The target is a HEAT repeat protein from Streptomyces.

Target sequence: MPHDPSKTWLDALALLERDEAHLRLGAIAVMKRLTADNKDLVAPSAEVLQRALHQWEKDEPDLHQDVQTAAKELVATLTGQDPQQPGGPGRSS

Starting minibinder: MLKEEENRRIASIFISFLEIILETGEKPTELEEKVIEHFKKMYDDFSEEDRKRAEELIKKLKSR

Computed backbone of the complex, before any changes:
Amino acid sequence: MPHDPSKTWLDALALLERDEAHLRLGAIAVMKRLTADNKDLVAPSAEVLQRALHQWEKDEPDLHQDVQTAAKELVATLTGQDPQQPGGPGRSS
Amino acid sequence: MLKEEENRRIASIFISFLEIILETGEKPTELEEKVIEHFKKMYDDFSEEDRKRAEELIKKLKSR
Repeated sequence: MPHDPSKTWLDALALLERDEAHLRLGAIAVMKRLTADNKDLVAPSAEVLQRALHQWEKDEPDLHQDVQTAAKELVATLTGQDPQQPGGPGRSS
Repeated sequence: MLKEEENRRIASIFISFLEIILETGEKPTELEEKVIEHFKKMYDDFSEEDRKRAEELIKKLKSR
């Protein structure tokens, strides 16, 4: 157990606040891995990503389209609103 | 803020990311491969120790 998921998640949040597109993509990729195995991180990750998206769309509407796409896709997964899987049943596991 | 300290933090996050992927036993996704390529472009900014550790982890990922 060489790493703590909560610590790695906090580090990813710091990258998400960076201006560099590749660092934001890295943060999103890390958060995707962490939320797959750590369900306690799902809700806070969705909230943080939604806030970041709102800020980026307001302040940087024409920049970093790959970042915005990746963040929107992860939010959809975390909230159960996948564009290709509308209205998934509320199954455990 | 010191640029070197930022680069050390960025390298640490990259190394942790690679360790997570290895521990799950799953192959990197397309997005994750793109992210790995971007972090590799920062190697000139990393310490030699951090770069070597990242390369060892990438070799382990590719040897699967």

All structures and binding effects described here, however plausible, are computed rather than measured.

The binder variant F17Y+E23S+L31Y comes out far behind the starting design in the prediction. In helix 1, F17 originally rests on the target's A29 and V30, and E23 hydrogen-bonds to its H3; L31 in helix 2 makes only glancing contact. The variant cannot be placed reliably on the target, and no single mutation can be blamed.

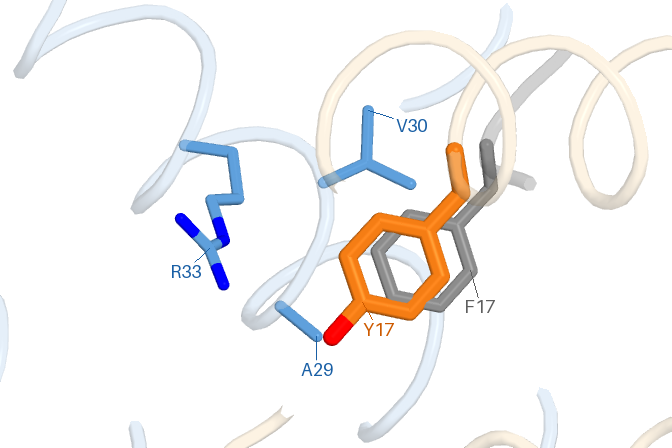
F17Y near target A29, V30 and R33, with the old side chain gray, the new one orange and target residues blue. Only one of the repeated predictions is pictured each time, with dashes for its possible hydrogen bonds; the text follows the consensus of the predictions, so the two can differ.

S16D+M42K is predicted to bind more weakly. D16 in helix 1 gains a hydrogen bond to target T8, while K42 in helix 2 keeps the methionine's contact with target H22. Partly burying two new charges may cost more than the bond returns.

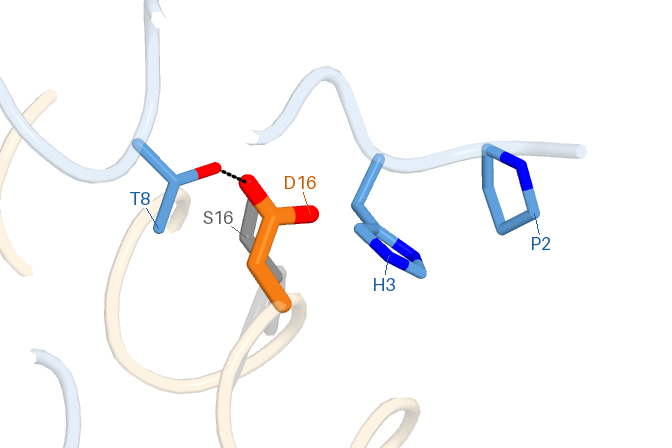
S16D beside target P2, H3 and T8.

The calculation strongly disfavors T29I. This loop residue goes from grazing target R33 to lying against target K32, and binder L31 gains contact with target A29. The added packing does not explain the loss.

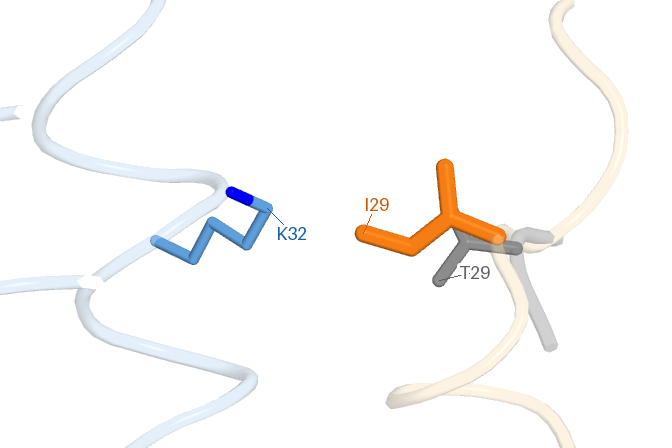
T29I next to target K32.

K27W leaves predicted binding about the same. Either side chain in this loop only skims target R33, so the large ring apparently finds little to cover. The starting sequence remains the working design.

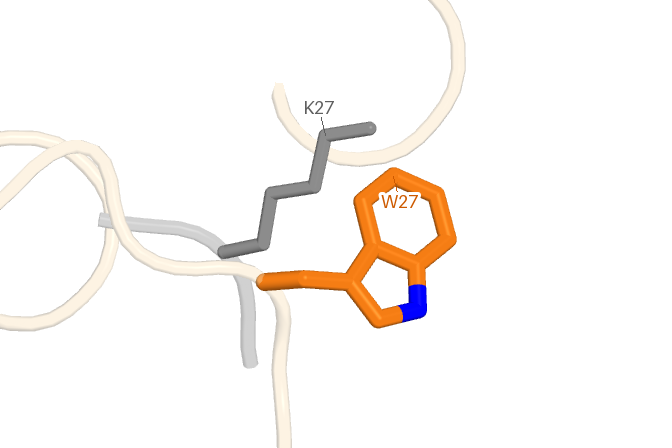
K27W, with no target residue near enough to draw.

E6P+F17Y is predicted to diminish binding sharply, and it yields no dependable complex. Proline removes the acid that pairs with target R18 and may distort helix 1. Both variants containing Y17 fare badly, suggesting that a hydroxyl is unwelcome by the target's nonpolar A29 and V30, though neither isolates it.

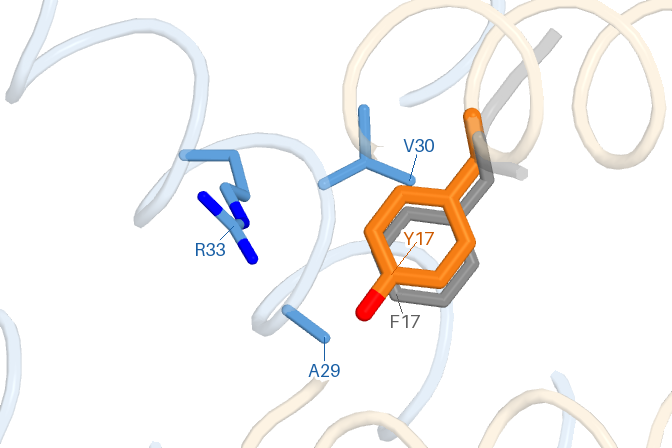
F17Y with target A29, V30 and R33.

I20H+H38T falls far behind in the prediction. Binder I20 had leaned on target H3 and R33, and binder H38 on target H22. Both helices may lose packing, but the variant's placement is too uncertain to tell.

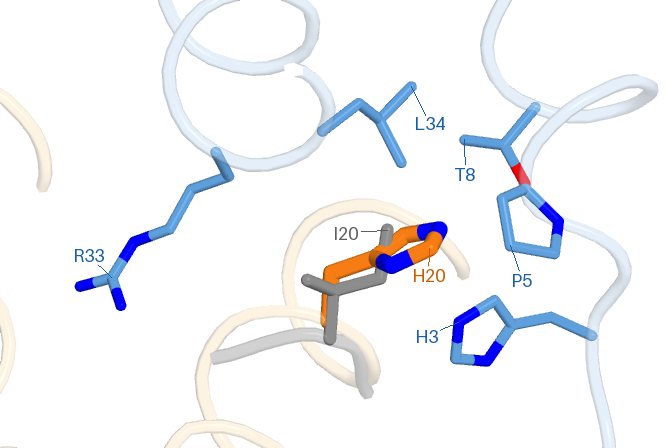
I20H laid onto the earlier design's pose, near target H3, T8, R33 and L34.

E32K+V35A, both in helix 2, is predicted to bind much more weakly. E32 had formed a salt bridge with target R33, and V35 had covered target L25 and G26. No reliable arrangement emerges, but charge repulsion and a gap left by the smaller alanine are both plausible causes.

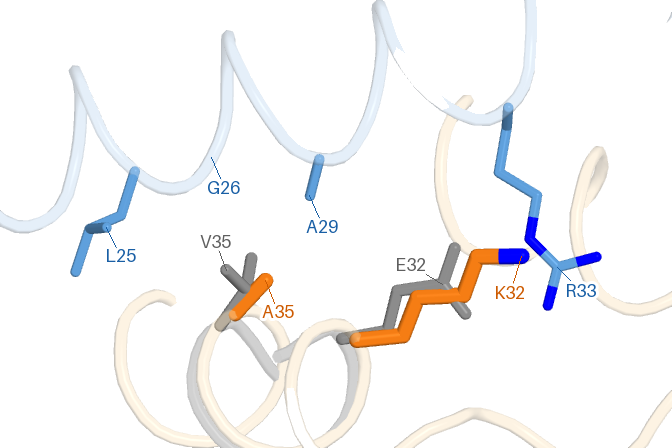
E32K+V35A laid onto the earlier design's pose, with target L25, G26, A29 and R33.

I20E alone is heavily disfavored by the calculation, which finds no convincing complex. Although glutamate could in principle pair with target R33, the result suggests that this site needs the nonpolar packing isoleucine supplies.

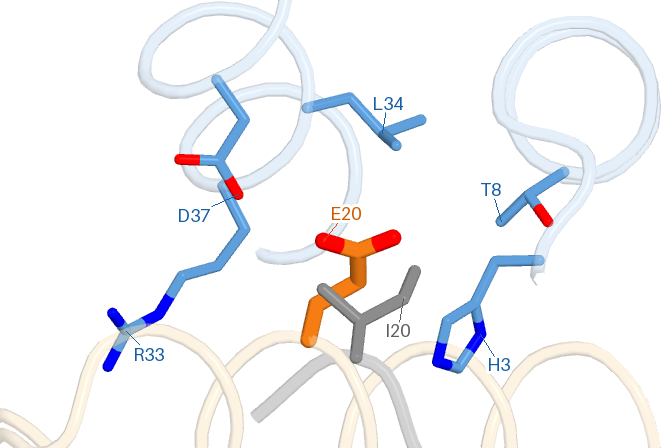
I20E among target H3, T8, R33, L34 and D37.

F17L+S63A is predicted to boost binding greatly and becomes the working design. L17 keeps the contacts with target A29 and V30, while position 63 in helix 3 has no lasting contact before or after. Binder R9 gains a salt bridge to target D11 and packing against A14 and L15. Meanwhile binder I21 and T24 loosen from target R33, and binder E23 loses its bond to target H3. The smaller leucine may let helix 1 settle differently, although the two mutations are not tested separately.

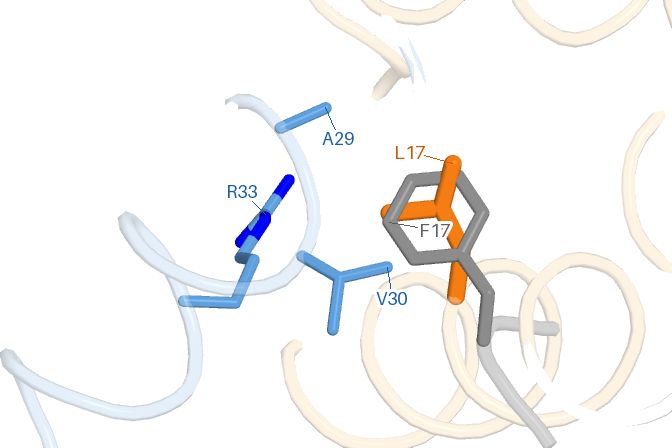
F17L facing target A29, V30 and R33.

R9E+M42Q comes out far behind this new working design in the prediction. E9 gives up all of the arginine's contacts, probably because target D11 repels it, and binder I13 slips off target V30. Position 42 trades target L23 for packing and a hydrogen bond at target H22, so it may share the blame.

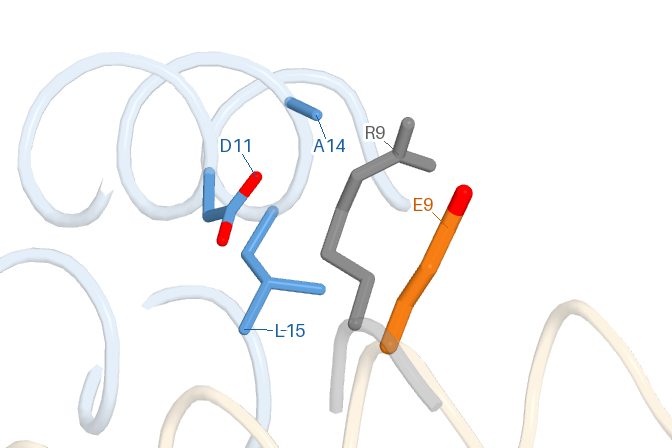
R9E near target D11, A14 and L15.

T24S is predicted to bind more tightly and is carried forward. Both residues merely brush target R33 from the end of helix 1, so the contacts do not explain the gain. Perhaps the helix end accommodates an unbranched side chain more easily.

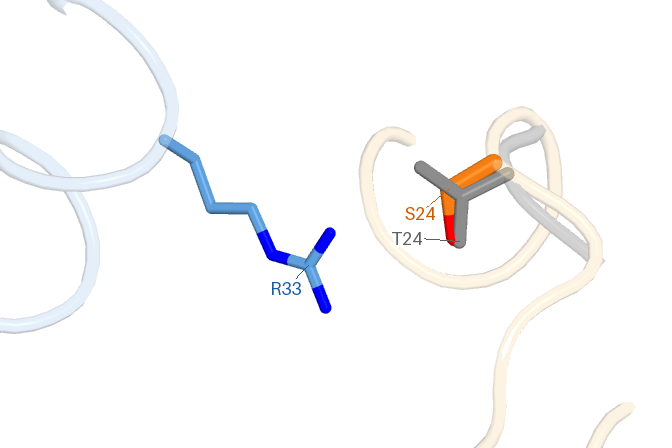
T24S beside target R33.

S16A makes no real difference to the prediction and is not kept. Alanine, like serine, hardly reaches target T8, suggesting that the hydroxyl contributes little.

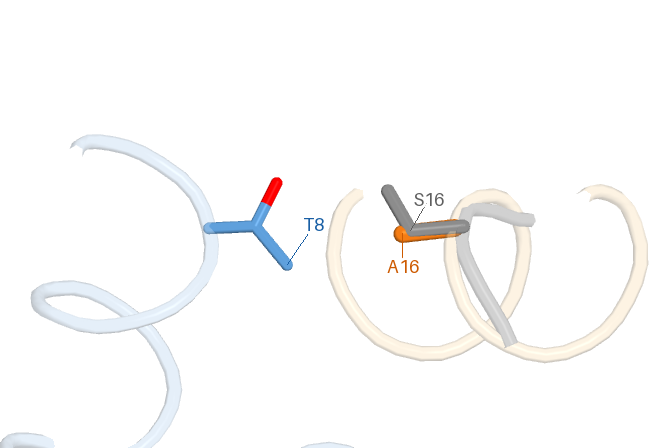
S16A beside target T8.

For I21M+L31M+V35I, the calculation predicts much weaker binding. M21 reaches target R33, M31 keeps target A29 but loses A70, and I35 stays over target L25 and G26. Elsewhere, binder I20 meets target L34 and binder S24 bonds to R33. These contacts offer no clear cause, though isoleucine may be too bulky where helix 2 approaches the target's glycine.

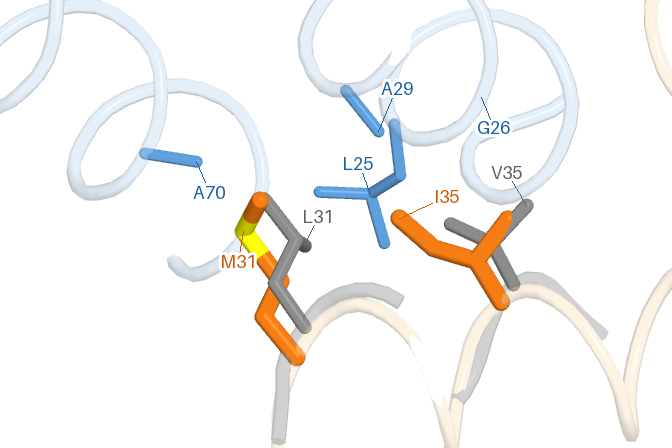
L31M+V35I with target L25, G26, A29 and A70.

The calculation favors I20M+H38N+D44P, which becomes the working design. Where I20 lay against only target R33, M20 also reaches P2, V30 and L34, plausibly because a long, flexible chain can follow this largely nonpolar surface. N38 still meets target H22, and position 44 in helix 2 remains without a stable target contact. Binder S24 gains a hydrogen bond to R33, and binder K34 settles against target L25. Methionine is an appealing explanation, but the credit belongs to the three mutations together.

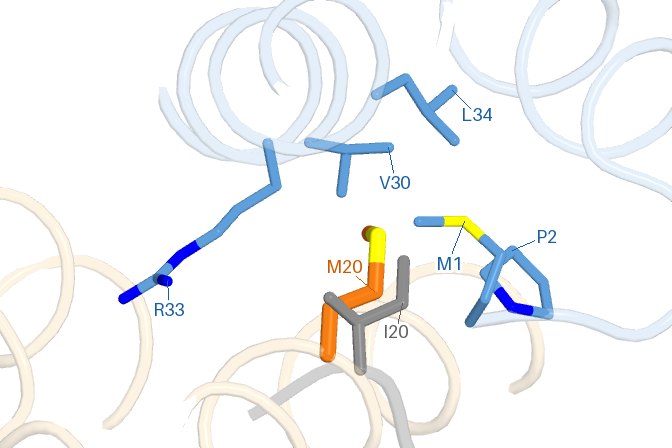
I20M among target M1, P2, V30, R33 and L34.

K27Q+L31M comes out level in the prediction and is set aside. Q27 stays at the fringe of target R33, while M31 holds target L25 and A29 but lets go of A70. That last contact therefore seems dispensable.

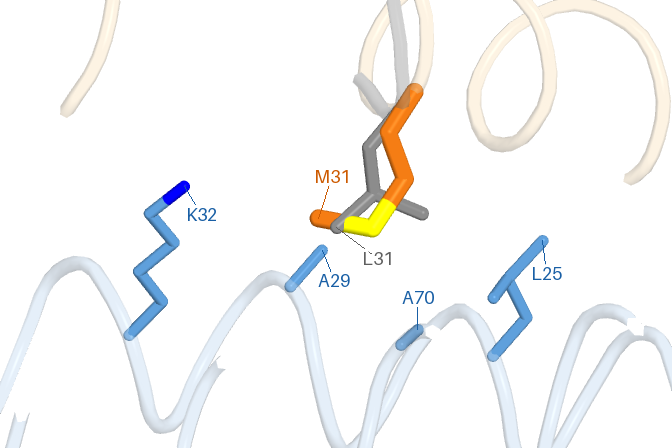
L31M near target L25, A29, K32 and A70.

With S24D, predicted binding is essentially unchanged, so serine stays. A salt bridge to target R33 replaces the hydrogen bond. The stronger attraction may be offset by the cost of stripping water from a charged group.

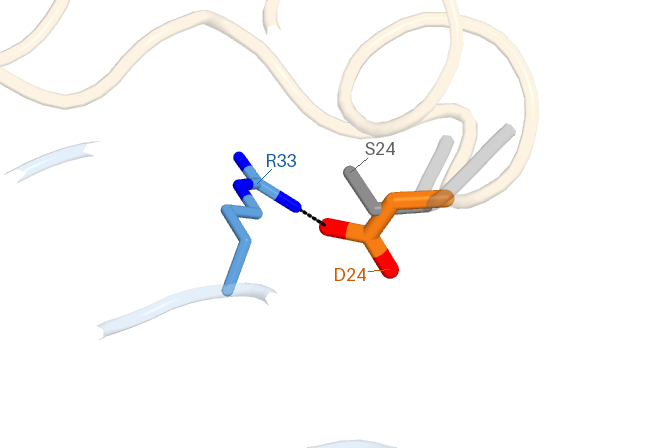
S24D beside target R33.

R9M+L17P+L31F is strongly disfavored by the calculation and has no trustworthy placement. It removes the charge paired with target D11, puts proline into helix 1 opposite target A29 and V30, and enlarges the residue facing target L25, A29 and A70. Any of these could hurt, especially proline, which interrupts a helix's backbone hydrogen bonds.

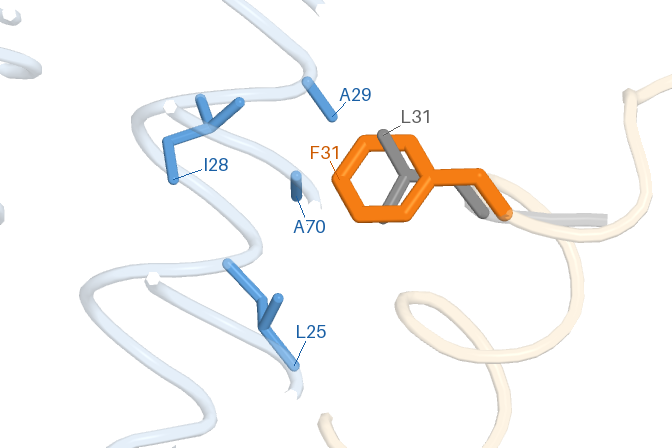
L31F with target L25, I28, A29 and A70.

R9S+V35E+N38T is predicted to diminish binding greatly. S9 loses the salt bridge to target D11, while T38 maintains contact with target H22. E35 hydrogen-bonds to the backbone of target G26 but brings a charge into a site that valine had filled. Binder M20, E23 and L31 also lose target P2, M1 and A29, respectively, suggesting a wider shift that one new bond cannot offset.

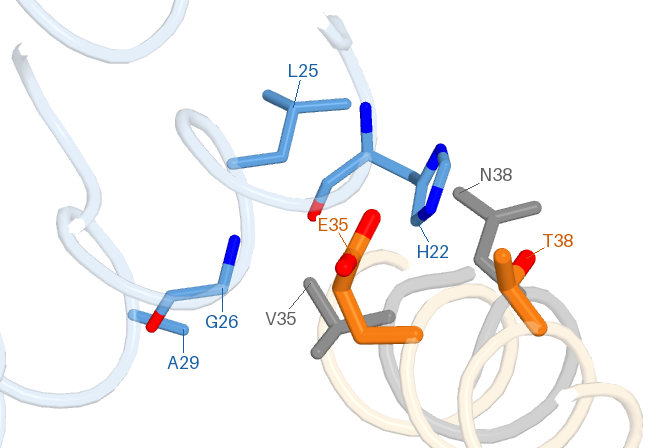
V35E+N38T near target H22, L25, G26 and A29.

M20W lands far behind in the prediction. Tryptophan retains target P2, R33 and L34 but misses V30, and binder S24 loses its hydrogen bond to R33. The rigid ring probably cannot fit where methionine does, so hydrophobicity alone seems insufficient.

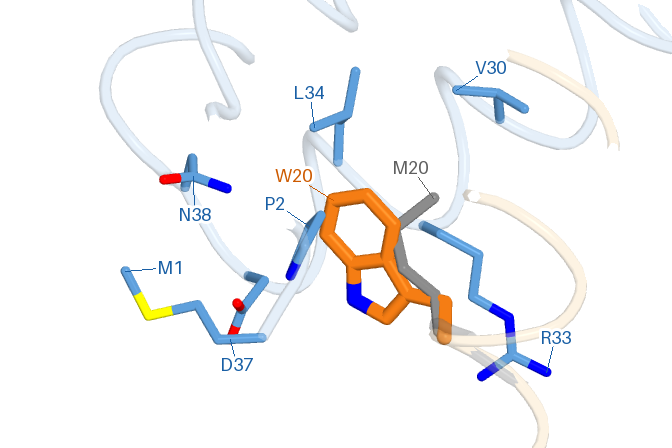
M20W among target P2, V30, R33 and L34.

The best design overall carries F17L+I20M+T24S+H38N+D44P+S63A. It is predicted to bind far more tightly than the starting design, with a confidently modelled interface.

Final sequence: MLKEEENRRIASIFISLLEMILESGEKPTELEEKVIENFKKMYPDFSEEDRKRAEELIKKLKAR

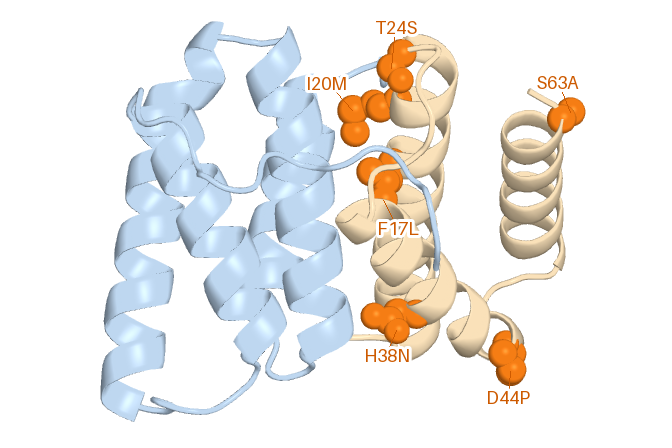
The final complex, with the target pale blue, the binder pale orange and side chains that differ from the start as orange spheres.

Against this target, the predictions favor a closely fitted nonpolar face built from two helices. On helix 1, binder I10 meets target L23, I13 spans the patch around target L15 and V30, L17 covers target A29 and V30, and flexible M20 reaches target P2, V30, R33 and L34. On helix 2, binder L31, V35, F39 and M42 cover the target's surface from H22 to A29, with N38 also against H22.

Around this core, the predictions favor complementary charges: binder E6 with target R18, R9 with D11, E32 with R33, and K34 with D66. Binder position 24 does best with a small polar residue, serine or aspartate, near target R33.

The clearest things to avoid in the binder, each disfavored on its own, are glutamate or tryptophan at 20 and isoleucine at 29. Tyrosine or proline at 17, loss of R9, charge reversal at 32 and replacement of V35 also look risky, although they appear only alongside other mutations.